# Reading the Interface Between a Minibinder and a CoA-Binding Protein

A tyrosine on one of the target's helices offers a binder both an aromatic ring to rest against and a hydroxyl for hydrogen bonding. Around it lie hydrophobic side chains, bordered by charged ones. The target is a CoA-binding protein from the Bacteroidota/Chlorobiota group, and the binder is an 80-residue miniprotein. All structures and effects described here are computed rather than measured, and may not reflect real binding.

Target sequence: MGMKDILEKVNTIAVIGFSGDSNRPSNIIGKYLSEKGYKVYGVNPNLWRKKVDDVNIVKRISKLPEKIDLFNIFRNPEFLPEVVQEIAALPYKPHAIWTQLGVINAKAKAFAEENGIKYIEDECIYLIHRNEFK

Starting binder: MNKEELRGLSLDELKKYFYRVVKKEVLEAGYSERQAEQYPIINADKMMKEYKEKGMSKDEFIKLVQETKKKVIEEVVLKR

Co-folded model of the target and the binder:
Amino acid sequence: MGMKDILEKVNTIAVIGFSGDSNRPSNIIGKYLSEKGYKVYGVNPNLWRKKVDDVNIVKRISKLPEKIDLFNIFRNPEFLPEVVQEIAALPYKPHAIWTQLGVINAKAKAFAEENGIKYIEDECIYLIHRNEFK
Amino acid sequence: MNKEELRGLSLDELKKYFYRVVKKEVLEAGYSERQAEQYPIINADKMMKEYKEKGMSKDEFIKLVQETKKKVIEEVVLKR
Repeated sequence: MGMKDILEKVNTIAVIGFSGDSNRPSNIIGKYLSEKGYKVYGVNPNLWRKKVDDVNIVKRISKLPEKIDLFNIFRNPEFLPEVVQEIAALPYKPHAIWTQLGVINAKAKAFAEENGIKYIEDECIYLIHRNEFK
Repeated sequence: MNKEELRGLSLDELKKYFYRVVKKEVLEAGYSERQAEQYPIINADKMMKEYKEKGMSKDEFIKLVQETKKKVIEEVVLKR
């Protein structure tokens, strides 16, 4: 299942490392996806607001109020194993984990794939969506 | 570039300046050519959208470019 197919099938997206700063890619991408009709959550333990524009905020992955089809990850690569372990511990499997440009961690990728989770690494979800959808 | 030099640039030239500076920093941080080429695009698109929607003056746009440049570079450095 390719990147376009994933974006056609998913409805809920969690942006891990979502920023309240409108100049940061994680903020811009979260807003973009929300504008395109996805139900978007931001996960950031340091963001106290429950909502930034149309993006609903939670502090931890375990606090997401519904099943998440796609996890889009902006975290420092060294934290990826912990993040993927949290996702794999959920009572369901997402359609995919999708890490942004430069977010590369071989251990995290291997762990996700060993747990049967589709793993898109080092790809910009904005560019894929913009180029594949009008 | 200093602010006076930036004021001498067209809108398109300011966008190219942003691409050039961000691409250079991303490459220096150890990213691939592909990553460096793609990294600035979303922020550039956002800046252009804001400029048009808010009817920014050139000085306001230059400030936005410099602030955005700093934020993107900080993020790249923190990820490496």

The binder meets the target mainly through its third and fourth helices. Each mutant is made from the baseline, the best design up to that point, and compared with it.

## 1. R34E

The R34E mutant is predicted to bind far less tightly than the baseline, here the starting binder. Arg34, on binder helix 3, forms salt bridges with the target's Asp122 and Glu123 and hydrogen bonds to the Asp122 backbone. With glutamate, no reliable bound arrangement emerges, so new contacts cannot be described. The likely cause is charge reversal, which sets a carboxylate against an acidic loop. Arg34 stays.

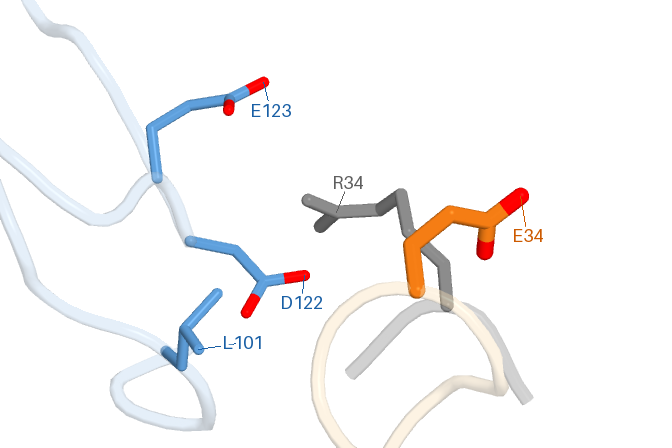
R34E laid onto the earlier design's pose near target Leu101, Asp122 and Glu123, with the old side chain gray, the new one orange and target residues blue. The close-ups each come from a single predicted structure, whose polar contacts are dashed; the text counts only contacts that most of the models share.

## 2. Q35H

Q35H brings a predicted gain in affinity. Gln35, on binder helix 3, touches the target's Asp122 and hydrogen bonds to it, whereas histidine lies against the target's Leu101. A flat ring covering a leucine may be worth more than a polar bond that must compete with water. His35 joins the baseline.

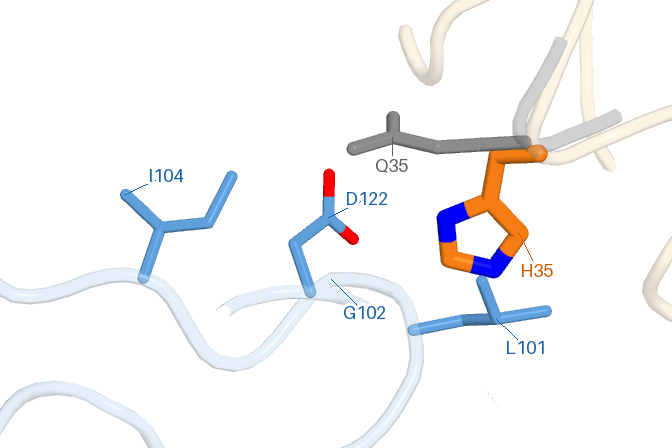
Q35H with target Leu101, Gly102, Ile104 and Asp122.

## 3. E75D

For E75D, the model indicates improved binding. In the baseline, Glu75 on binder helix 4 touches the target's Arg24. Aspartate keeps that contact and adds a salt bridge, while the binder's Gln38 gains contact with target Leu101. The charge is unchanged, so the shorter side chain probably positions its carboxylate better. The baseline is now Q35H+E75D.

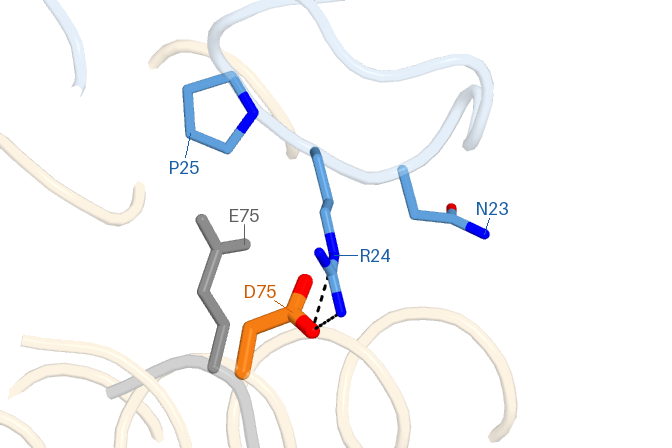
E75D with target Asn23, Arg24 and Pro25.

## 4. K79M

K79M is predicted to have essentially no effect on binding. Lys79, in the binder's terminal loop, sits near the target's Arg24, another positive charge. Methionine removes that pairing but finds no lasting contact of its own. Repulsion at a flexible chain end may simply cost little. The baseline keeps Lys79.

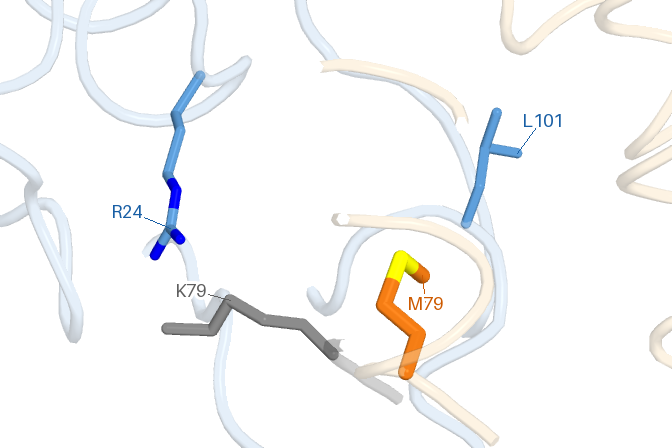
K79M with target Arg24 and Leu101.

## 5. T68L

The T68L mutant is expected to bind less tightly than the baseline. Thr68, on binder helix 4, only grazes the target's Asn23, and leucine presses against it. The binder's Ile42 gains contact with Pro25, and its Lys46 a hydrogen bond to Asn23. However, binder Asn43 loses its bond to the Asn23 backbone, and Asp75 its close packing with Arg24. The added bulk seems to disturb this polar target loop, and Thr68 is retained.

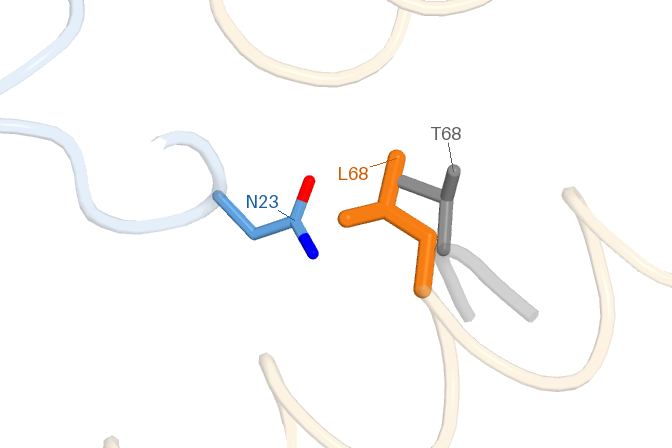
T68L with target Asn23.

## 6. Q38W

With Q38W comes a large predicted loss in affinity. Gln38, on binder helix 3, touches the target's Leu101 and Leu127. Tryptophan touches both too, but the binder's Ile41 loses Leu127. Although leucines might seem to invite an aromatic partner, the indole is probably too large to fit without displacing its neighbor. Gln38 stays.

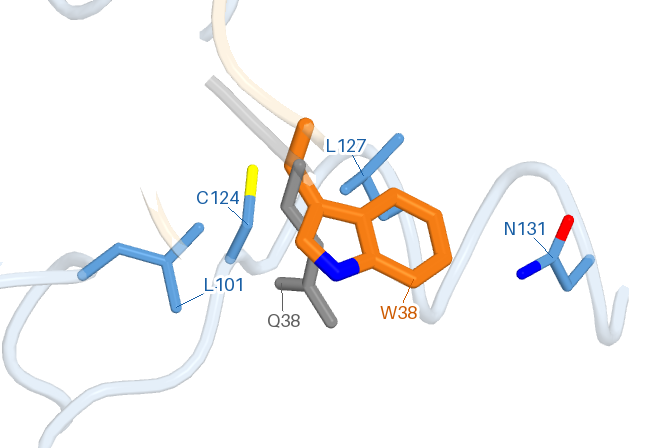
Q38W with target Leu101, Cys124, Leu127 and Asn131.

## 7. H35Q

The model gives the reversion H35Q strongly impaired binding. Glutamine recovers the hydrogen bond to target Asp122, and binder Tyr31 picks up contact with Gly102, but both position 35 and Gln38 lose the target's Leu101. This supports the inference that covering Leu101 is the more useful job for position 35. His35 remains.

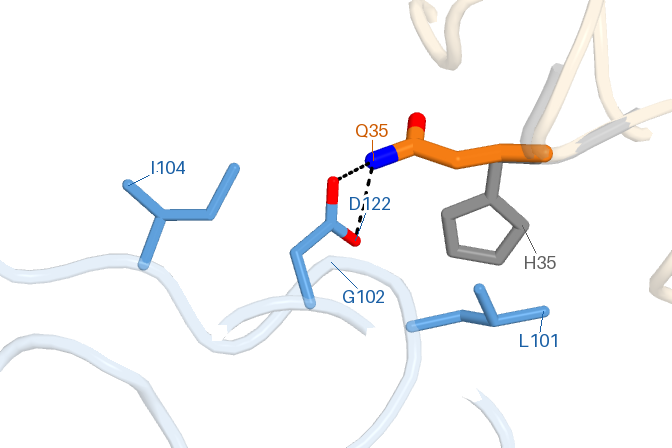
H35Q with target Leu101, Gly102, Ile104 and Asp122.

## 8. I42V

I42V is predicted to improve binding. Ile42, on binder helix 3, sits in a hydrophobic patch formed by the target's Ile28, Ile29 and Tyr126. Valine, one carbon smaller, keeps all of these and also reaches Pro25. A smaller residue can touch more if it lets the helix settle closer, which may be happening here. The baseline becomes Q35H+E75D+I42V.

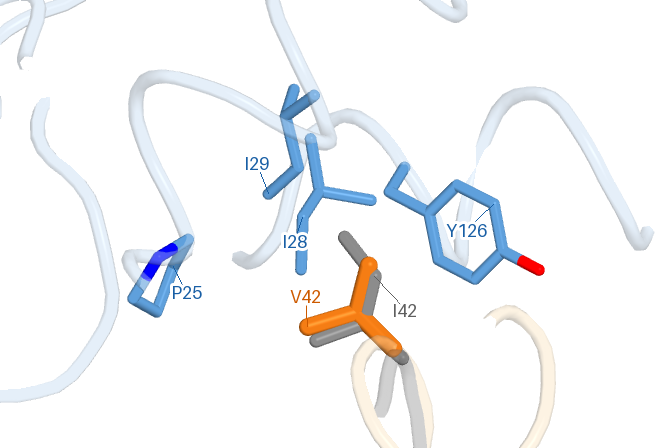
I42V with target Pro25, Ile28, Ile29 and Tyr126.

## 9. V42A

The V42A mutant is computed to bind less tightly than the baseline. Alanine still touches the target's Ile29 and Tyr126 but gives up Pro25 and Ile28. Neighbors shift as well: binder Tyr39 moves from Pro25 to Leu101, and Gln38 loses Leu101. The patch appears to have a preferred size, with isoleucine somewhat large and alanine too small. Val42 is kept.

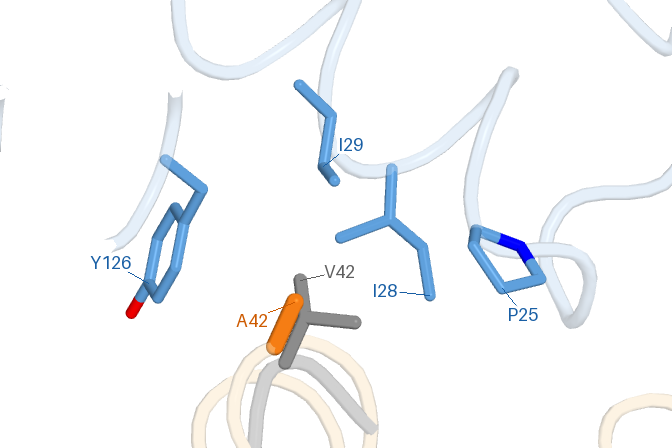
V42A with target Pro25, Ile28, Ile29 and Tyr126.

## 10. Q38A

Q38A shows a predicted loss in affinity. Where glutamine lies against the target's Leu101 and Leu127, alanine hardly reaches them, and the binder's Tyr39 and Val42 both lose Pro25. Glutamine, though polar at its tip, apparently supplies useful packing along its length. It stays in the baseline.

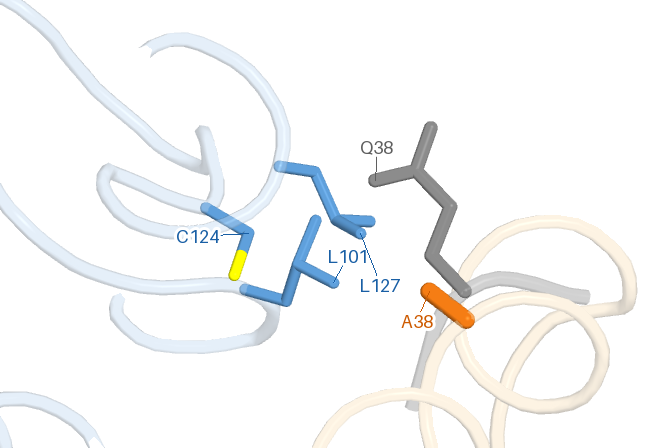
Q38A with target Leu101, Cys124 and Leu127.

## 11. Q38F

Modelling Q38F gives severely impaired binding. Phenylalanine leaves the target's Leu101 and Leu127 for Pro25, Ile29, Cys124 and Tyr126, and the binder's pose changes. Binder Val42 loses Pro25 and Ile29, and Asp45 no longer rests against Tyr126, although new contacts form with target Arg130 and Asn23. The ring seems to compete for the patch that valine fills. Gln38 is retained, having fared better than a smaller residue and both aromatics.

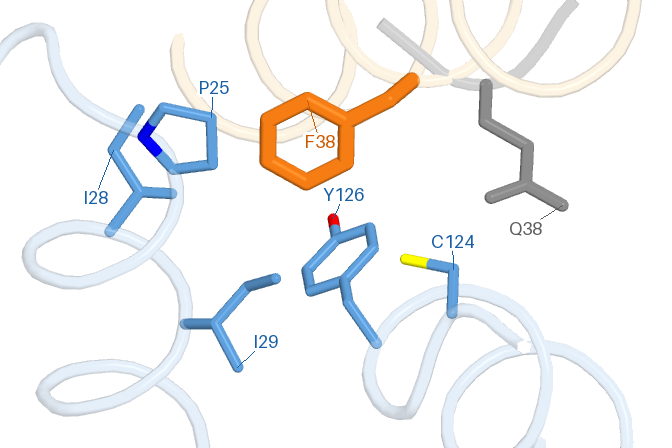
Q38F, with the old binder laid onto the new pose, near target Pro25, Ile28, Ile29, Cys124 and Tyr126.

## 12. H35Q

H35Q, now in the presence of Val42, is predicted to weaken binding, though less sharply than before. Glutamine again trades the target's Leu101 for Asp122. Binder Gln38 also loses Leu101, and Tyr39 loses Pro25. A new salt bridge from binder Glu74 to target Arg24 does not make up the difference. The preference for histidine holds in this background too, and His35 stays.

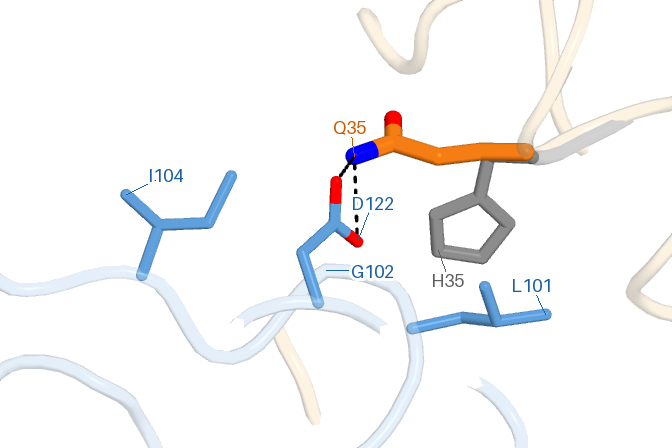
H35Q in the Val42 background, with target Leu101, Gly102, Ile104 and Asp122.

## 13. K69I

The K69I mutant is expected to bind less tightly than the baseline. Neither lysine nor isoleucine at this helix 4 position makes a stable contact with the target. Elsewhere, binder Gln38 loses Leu101 and Tyr39 loses Pro25, while His35 and Lys46 gain hydrogen bonds to Asp122 and Asn23, respectively. The contacts do not explain how the substitution causes this, though an effect on the binder's own fold is possible. Lys69 is kept.

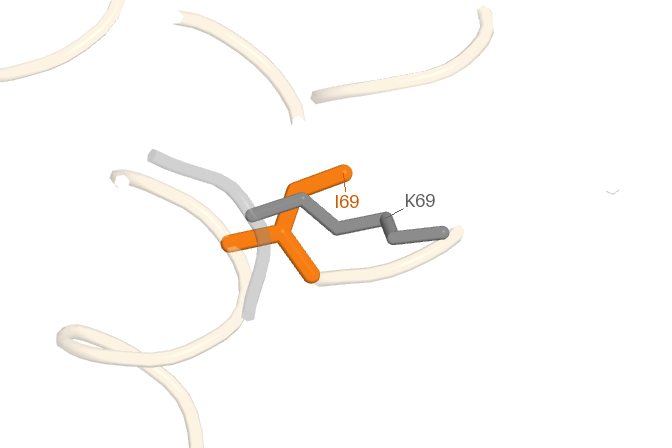
K69I, with no target residue close enough to be drawn.

## 14. K46A

For K46A, predicted affinity is about unchanged. Lys46, on binder helix 3, touches the target's Ser22 and Ile28, while alanine keeps only Ile28. The lysine's long reach and charge therefore seem to add little. With no advantage to alanine, the baseline keeps Lys46.

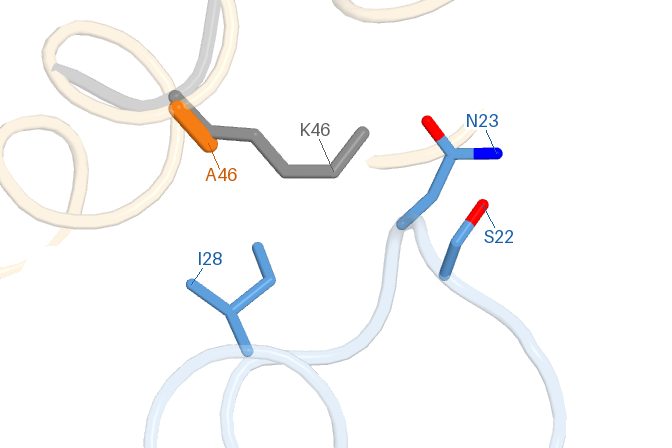
K46A with target Ser22, Asn23 and Ile28.

## 15. Y39F

The model finds greatly impaired binding for Y39F. Both rings at this helix 3 position rest on the target's Pro25, yet removing the hydroxyl alters the pose. Binder Gln38 leaves Leu127 and meets Pro25 and Gln100, while Lys71 loses Asn23. The hydroxyl shows no hydrogen bond to the target in the baseline, so the direct contacts leave its importance unexplained. Tyr39 remains.

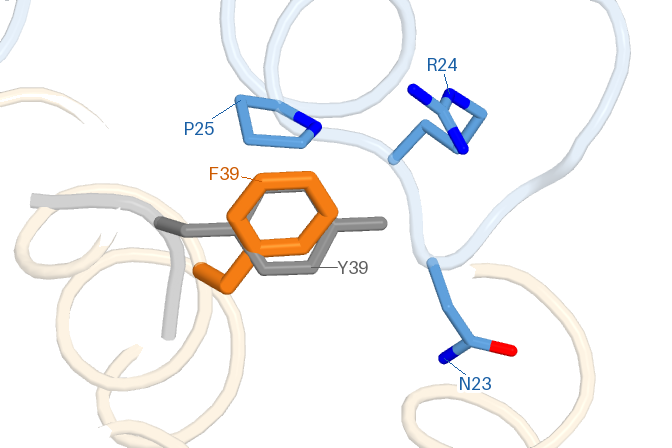
Y39F, with the old binder laid onto the new pose, near target Asn23, Arg24 and Pro25.

## 16. I41F

I41F is predicted to weaken binding. Ile41, on binder helix 3, contacts the target's Leu127. Phenylalanine does the same without finding another partner, and the adjacent Val42 loses target Pro25. The larger ring may prop the helix away from the hydrophobic patch. Ile41 stays.

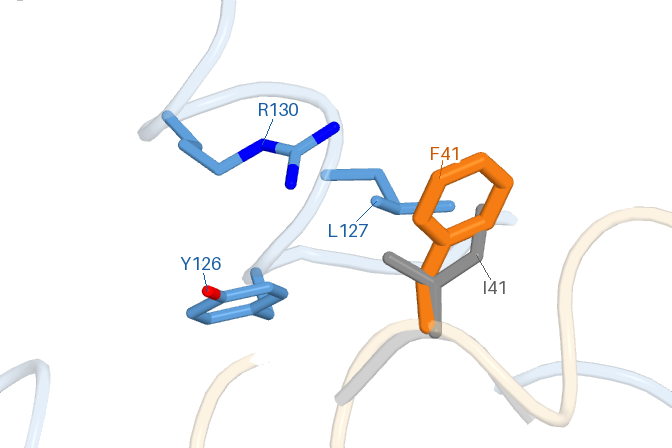
I41F with target Tyr126, Leu127 and Arg130.

## 17. D45S

The D45S mutant is predicted to bind much less tightly than the baseline. Asp45, on binder helix 3, touches and hydrogen bonds to the target's Tyr126 and forms a salt bridge with Arg130. Serine preserves both interactions with the tyrosine but loses the salt bridge. Binder His35 also loses Leu101, and Gln38 loses Leu127. The charge pair probably helps hold the whole helix in place, and Asp45 is retained.

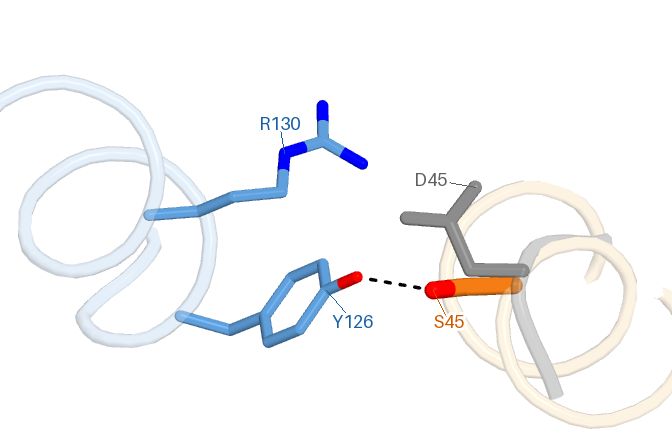
D45S with target Tyr126 and Arg130.

## What the target asks of a binder

The best design overall is Q35H+I42V+E75D. It is predicted to bind far better than the starting binder, and its interface is modelled with confidence.

Final binder: MNKEELRGLSLDELKKYFYRVVKKEVLEAGYSERHAEQYPIVNADKMMKEYKEKGMSKDEFIKLVQETKKKVIEDVVLKR

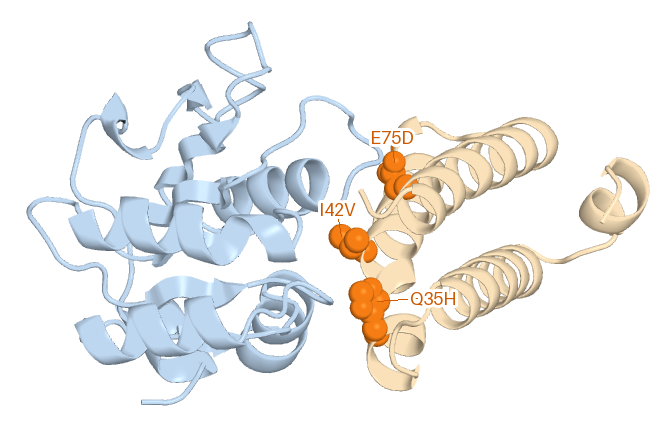
The final complex, with the target pale blue, the binder pale orange and the side chains that differ from the start as orange spheres.

The predictions favor a closely fitted center on binder helix 3. Valine at 42 suits the target's Pro25, Ile28, Ile29 and Tyr126 better than isoleucine or alanine. Around it, the preferred binder residues are histidine at 35 against Leu101, mid-sized glutamine at 38 against Leu101 and Leu127, tyrosine with its hydroxyl at 39 against Pro25, and isoleucine at 41 against Leu127.

At the borders, they favor complementary charges: binder Arg34 for the target's Asp122 and Glu123, Asp45 for Arg130 and Tyr126, and the short Asp75 for Arg24. Binder Lys49 also pairs with target Glu35, but its contribution is untested. Positions 46 and 79 tolerate the substitutions tried.

The changes to avoid, on these predictions, are reversing the charge at 34, removing it at 45, shrinking 38 or 42 to alanine, placing aromatic rings at 38 or 41, and putting leucine at 68 or isoleucine at 69. On this surface, well-matched size and charge fare better than added hydrophobic bulk.